Biochemist: The target is large ribosomal subunit protein uL23 from Betaproteobacteria: MNPRNIHRSSSQDRLMQVLIEPWVTEKATNCATQQNTYIFRVLRDATKLEVKAAVELLLSVQVTRVTVANVRGKLKRRGNQIGRRAKTRKAFVTLAPGNVLHHVEGVS

The starting minibinder is: ERTYYYRIPAPGLILTGKADEVRIYDLRTRRLVIRARGRYNPDTDRYTFFLAIPPGDYRIEARRRNQ

Structure prediction before any mutation:
């Protein structure tokens, strides 16, 4: 087993940035309970392999499958102007049996 | 600024909310386990934390700096 000897590189910094936030809807909750699949918003150019590596690194779980999809960005308001943010990418991450995630919202 | 007590049943923990910093203490030993800053999402004005933490009972101190 190799010791933990990290030469910080841009690809490791990138993995720490790939996951933006969990995607929380009733549909997402059903996927987690029925299929052990969690949905995340990720970087626009994130690959399946990057998402798998990021989830395994940051959350210490094993991932069996990742599917990605691009979705239209949300409308935003800035003063009296309305615009559309860049499109977002979501990832569907299926965990190995026996692995689960716990999400706590409203942490103030 | 706020303190939470949680039993964490699984190793992967995701926190979201207004706090930009958390400190997580093992409830039994009182030792600091994790100190982390959240990733800001300007679309929601919230922070997200992705944490690898063993199952257990924890005291979580959350705060928002500059508030």
């Amino acid at each position: 087993m190799n010791p933990r000897n990290i030469h910080r590189s841009s690809s490791q910094d990138r993995l720490m940035q790939v996951l933006i936030e969990p995607w929380v809807t009733e549909k997402a909750t059903n996927c987690a309970t029925q299929q052990n699949t969690y949905i995340f918003r990720v970087l626009r150019d994130a690959t399946k392999l990057e998402v798998k590596a990021a989830v395994e690194l940051l959350l210490s779980v094993q991932v069996t499958r990742v599917t990605v999809a691009n979705v239209r960005g949300k409308l935003k308001r800035r003063g009296n102007q309305i615009g559309r943010r860049a499109k977002t990418r979501k990832a569907f991450v299926t965990l190995a049996p026996g692995n689960v995630l716990h999400h706590v919202e409203g942490v103030s | 600024e706020r303190t939470y007590y949680y039993r964490i049943p699984a190793p992967g923990l995701i926190l979201t909310g207004k706090a930009d910093e958390v400190r997580i203490y093992d409830l039994r030993t009182r030792r600091l386990v994790i100190r982390a800053r959240g990733r800001y999402n300007p679309d929601t004005d919230r922070y997200t934390f992705f944490l690898a933490i063993p199952p257990g009972d924890y005291r979580i101190e959350a705060r928002r700096r500059n508030q």

Structural biologist: Every structure and effect on binding here is computed, not measured.

Biochemist: What does G12K/T16S do to the binder?

Structural biologist: G12 pairs backbones with target H102, while T16 contacts target P22 and hydrogen-bonds to H103. The edits are predicted to diminish binding sharply, leaving no reliable pose. Lysine may crowd the paired strands. The start remains the running best.

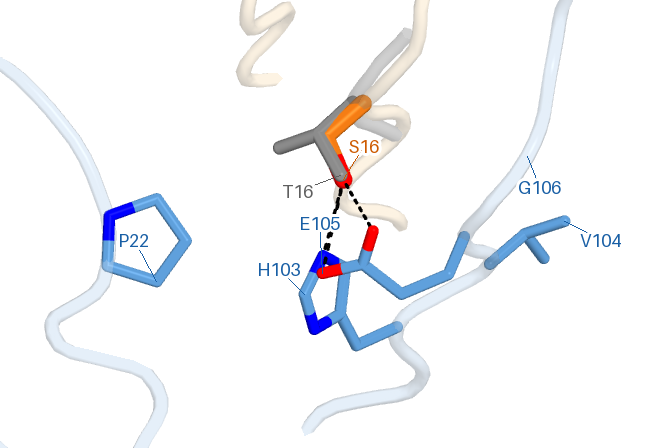
T16S beside target P22 and H103, with the old side chain gray, the new orange and target residues blue. Only one of the repeated predictions is pictured each time, with dashes for its possible hydrogen bonds; the text counts only contacts that most of the models share.

Biochemist: And K18E/R39A/A62E?

Structural biologist: K18 bonds to target V107 through its backbone, R39 to the backbone of target Q17 and L19, and A62 grazes the target's tail. The combination is predicted to be highly deleterious, with placement uncertain. Alanine cannot supply arginine's hydrogen bonds, one possible cause.

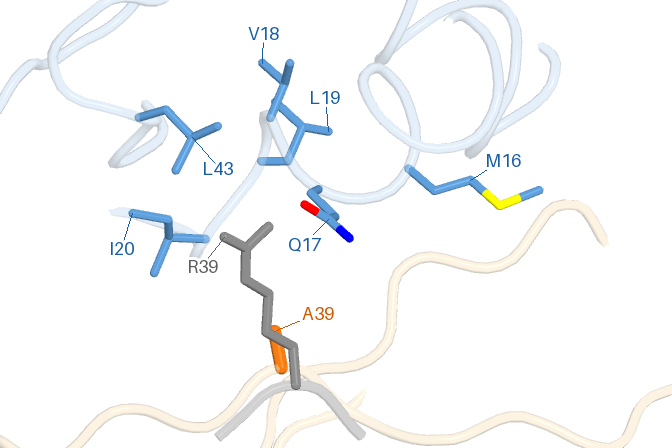
R39A near target Q17, L19 and I20.

Biochemist: What about I14V/F50Y/L51K/A52I?

Structural biologist: I14 and F50 share a hydrophobic patch around target F40 and L59, with L51 and A52 beside target L58. Predicted binding falls steeply, and no convincing complex forms. The patch may tolerate reshaping poorly, though no edit is isolated.

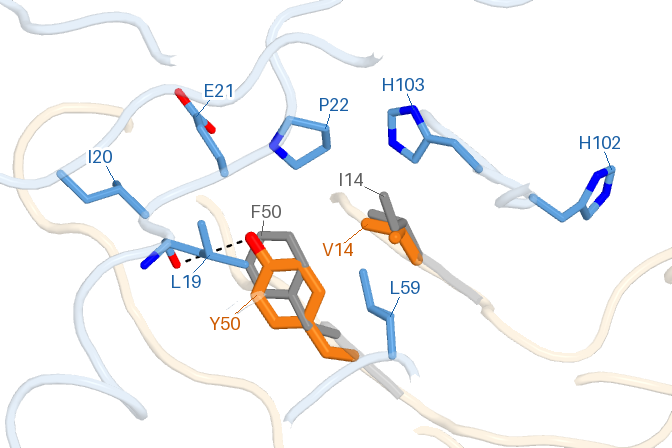
F50Y and I14V near target L19, P22 and L59.

Biochemist: How does Y6I fare?

Structural biologist: Y6 rests against target V104. The edit is predicted to boost binding, giving a new running best. Isoleucine only brushes target H102 and V104, so contacts don't explain the gain; its branched side chain may suit the binder's strand.

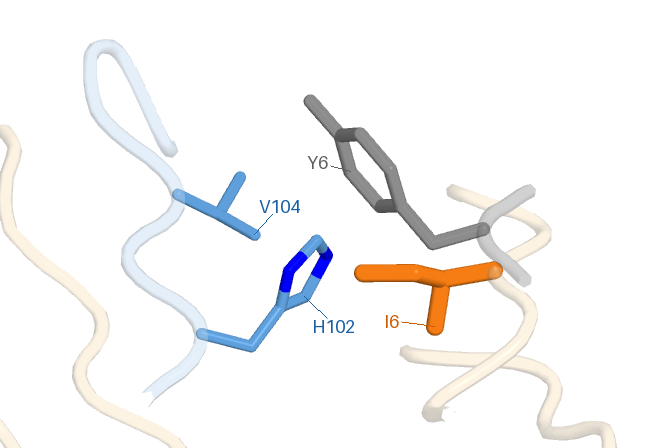
Y6I beside target H102 and V104.

Biochemist: What comes of I14W/T16F?

Structural biologist: Both original residues touch target P22 and H103 from the pairing strand. The swap is predicted to be strongly deleterious. No dependable pose emerges, perhaps because the rings are too bulky to let the backbones meet.

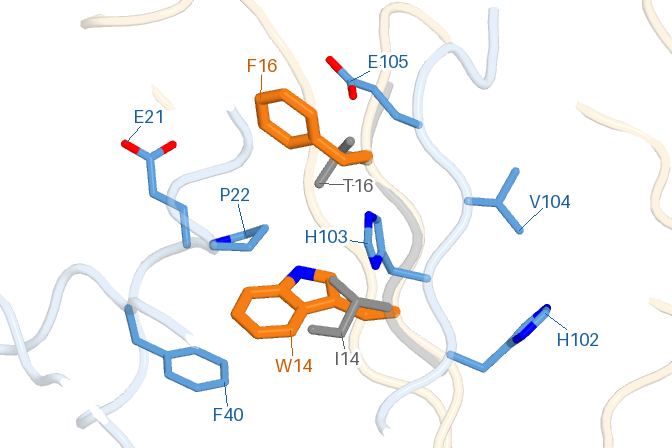
I14W and T16F near target P22, F40 and H103.

Biochemist: And T44S/A52S?

Structural biologist: T44 skims target E21; A52 lies against target L59 and pairs backbones with L58. This is predicted to be beneficial and becomes the running best. S44 hydrogen-bonds to target E21 and S52 to target S60, so small hydroxyls seem to suit these polar neighbours.

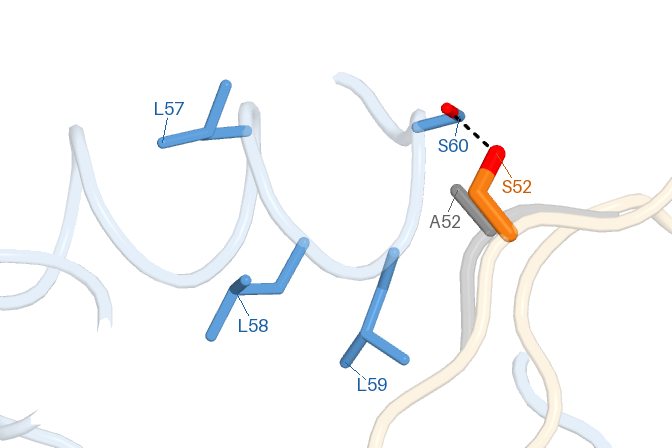
A52S beside target L58, L59 and S60.

Biochemist: What happens with Y4F/L13H/I14T/F50R?

Structural biologist: Y4 holds target V107 and S108, L13 touches target H102, and I14 and F50 cover the hydrophobic patch. Modelled binding drops drastically, without a trustworthy pose. Burying a hydroxyl and a charge there is probably costly.

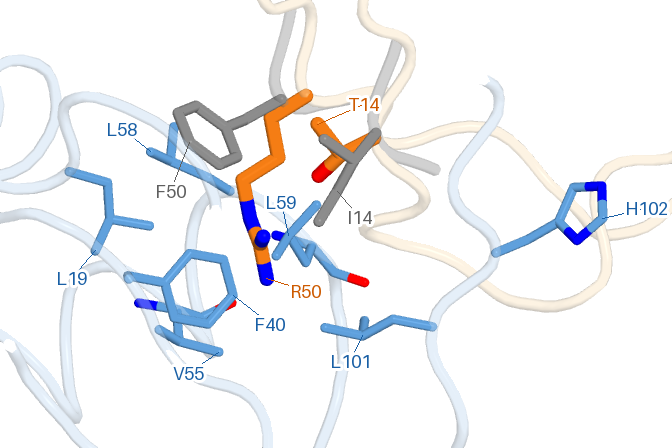
I14T and F50R, overlaid on the earlier design's pose, near target F40, L58 and L59.

Biochemist: How about I6Y/T16S/S44T/S52A?

Structural biologist: I6 has no lasting contact, while T16, S44 and S52 hydrogen-bond to target H103, E21 and S60. These edits are predicted to diminish binding. S16 keeps its bonds but leaves P22, and the bonds to E21 and S60 vanish. Earlier gains are undone too, obscuring T16S's share, but the surviving pose points toward G12K as the first round's main problem.

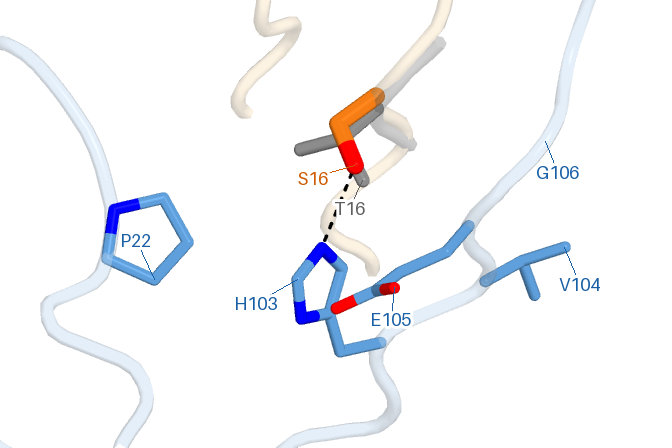
T16S near target P22, H103 and V104.

Biochemist: And I14Y/T16M/G17L?

Structural biologist: I14 touches target L59, T16 bonds to target H103 and V107, and G17 sits lightly by target G106. A large loss of binding is predicted. Y14 trades L59 for target L101, M16 loses both those bonds, and binder R2 and Y4 release target S108. The added bulk apparently displaces the tail.

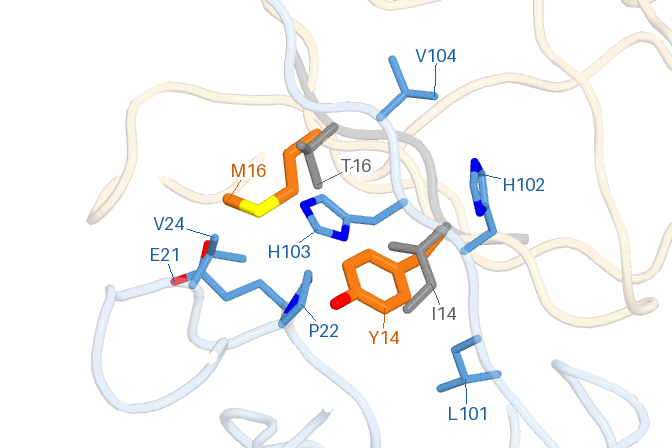
I14Y and T16M near target P22, V24 and L101.

Biochemist: What does S44T/S52A/I53V/G56H do?

Structural biologist: The serines bond to target E21 and S60; I53 and G56 have no regular partner. The set is predicted to be deleterious. Both side-chain bonds disappear and V53 and H56 add no contacts, which again suggests the serines help.

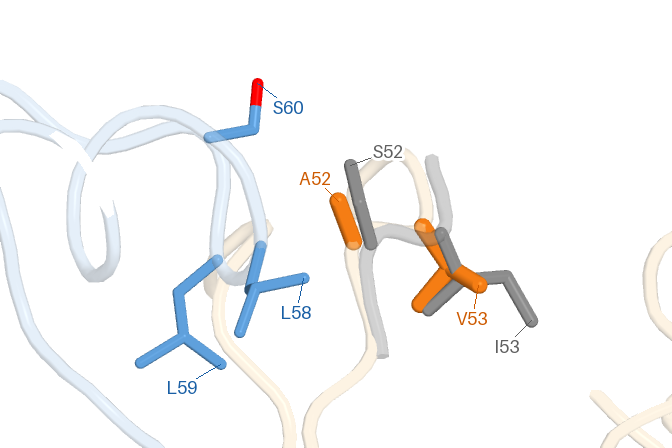
S52A and I53V near target L58, L59 and S60.

Biochemist: And G12A alone?

Structural biologist: In the running best, G12 makes backbone bonds to target L59 and H102. Adding a methyl is predicted to diminish binding. Alanine touches target L59 and L101 but loses the L59 bond, and binder P11 leaves target S60. Glycine probably allows a closer approach.

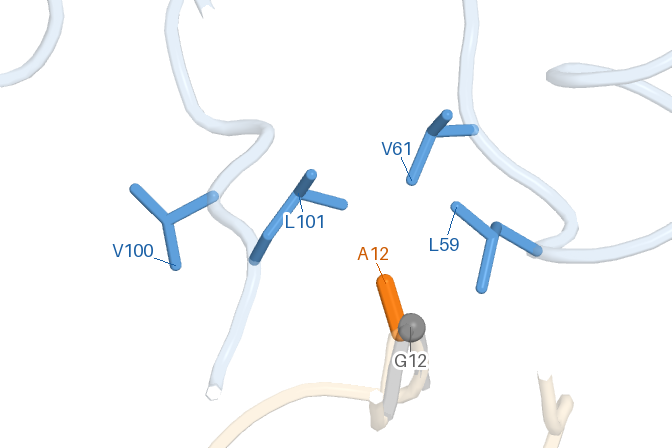
G12A beside target L59 and L101.

Biochemist: What about I14S?

Structural biologist: I14 nestles among target P22, F40, L59 and H103. Serine is predicted to be deleterious. It keeps the strand pairing and bonds to H103, but the nonpolar packing goes, as does binder T16's bond to H103. A polar contact seems a poor substitute for filling this pocket.

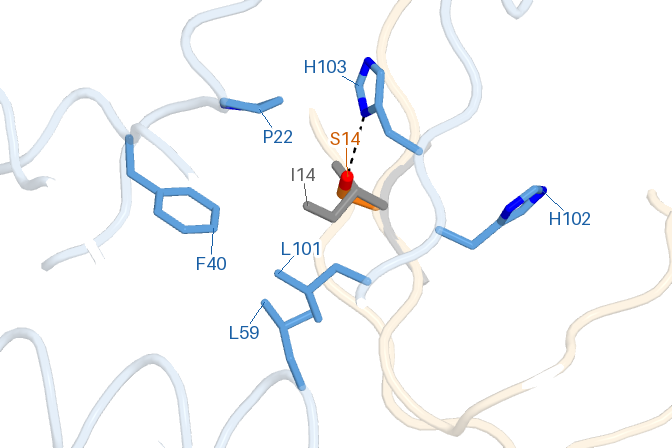
I14S amid target P22, F40, L59 and H103.

Biochemist: How does R35E/L51K/P54E fare?

Structural biologist: R35 and P54 make no consistent target contact, and L51 only grazes target L58 and L59. The trio is predicted to boost binding and becomes the running best. The new residues gain no contacts, so the interface offers no clear explanation.

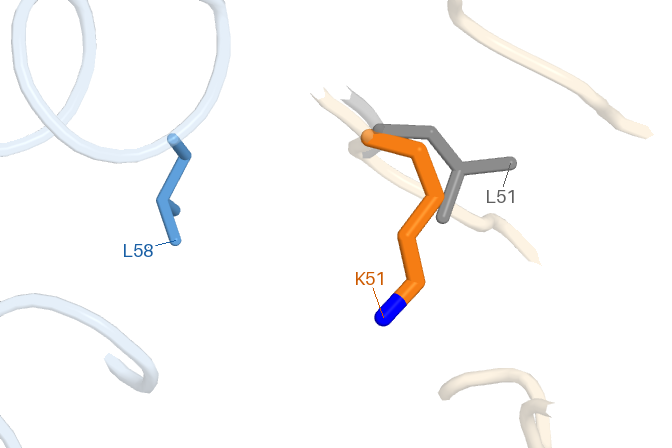
L51K beside target L58.

Biochemist: And E1Q/Y25F/N41A/K51L?

Structural biologist: N41 touches target I20 and hydrogen-bonds to E21, K51 is marginal, and E1 and Y25 lack steady partners. This set is predicted to be beneficial and is carried forward. A41 merely touches E21, while binder D43 gains a salt bridge to target R41, which may compensate. Position 51 has now changed both ways in improving rounds, so it may matter little.

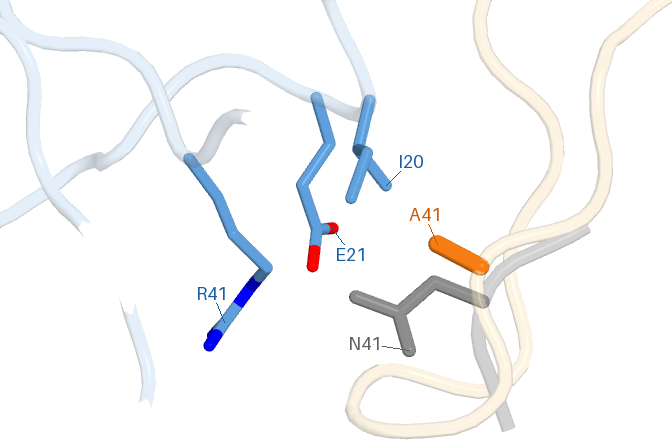
N41A near target I20, E21 and R41.

Biochemist: What comes of L15I/A19L?

Structural biologist: L15 lies against target V104 and V107; A19 contacts target V107 and S108. The pair is predicted to diminish binding. I15 loses V104, and L19 loses V107, including the backbone bond. The tail probably fits the original shapes better.

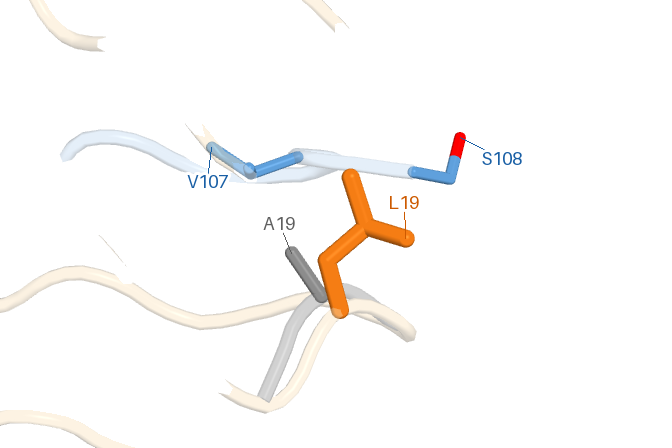
A19L beside target V107 and S108.

Biochemist: And Y4W/L15I/S44V/A62V?

Structural biologist: Y4 hydrogen-bonds to target G106 and S108, L15 contacts both nearby target valines, S44 bonds to target E21, and A62 skims the tail. The edits are predicted to diminish binding greatly. W4 shifts to target V104, V44 cannot bond to E21, and binder T16 and K18 lose their backbone bonds to V107. The tail appears to come loose.

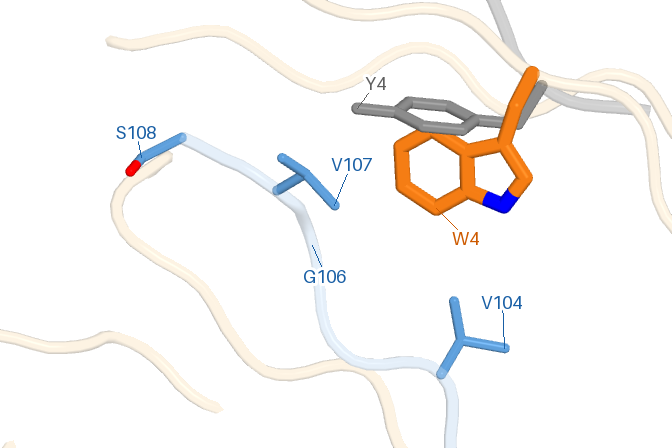
Y4W near target V104, G106, V107 and S108.

Biochemist: Which design is best overall?

Structural biologist: The one carrying E1Q/Y6I/Y25F/R35E/N41A/T44S/A52S/P54E, with a confidently modelled interface and far better predicted binding than the start: QRTYYIRIPAPGLILTGKADEVRIFDLRTRRLVIEARGRYAPDSDRYTFFLSIEPGDYRIEARRRNQ

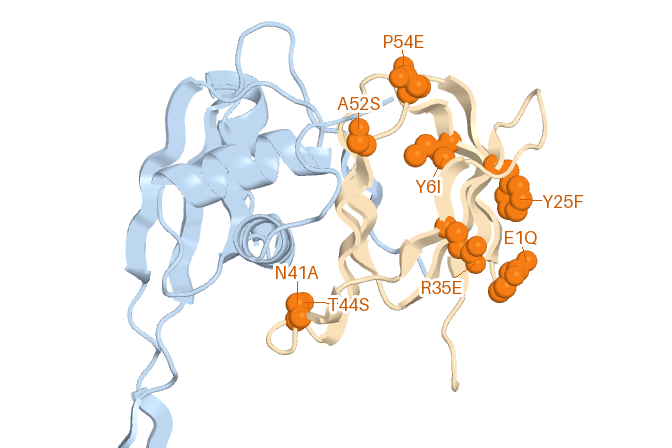
The final complex, with the target pale blue, the binder pale orange and side chains that differ from the start as orange spheres.

Biochemist: So what does this target want?

Structural biologist: The predictions favor a binder strand paired along target H102 to V107, with glycine at 12, a medium hydrophobe like isoleucine at 14, leucine at 15 and a small hydroxyl like threonine at 16. Binder F50 joins I14 on the patch around target F40 and L59, while Y4 and a small A19 hold the tail.

At the edges, they favor isoleucine over tyrosine at binder position 6, serines at 44 and 52 for target E21 and S60, and retaining R39 for the target backbone and D43 for target R41. They disfavor side chains at 12, bulk at 14 and 16, polar groups in the hydrophobic patch, and anything that loosens the tail. Only positions 6, 12 and 14 are tested singly, so the other preferences are less certain.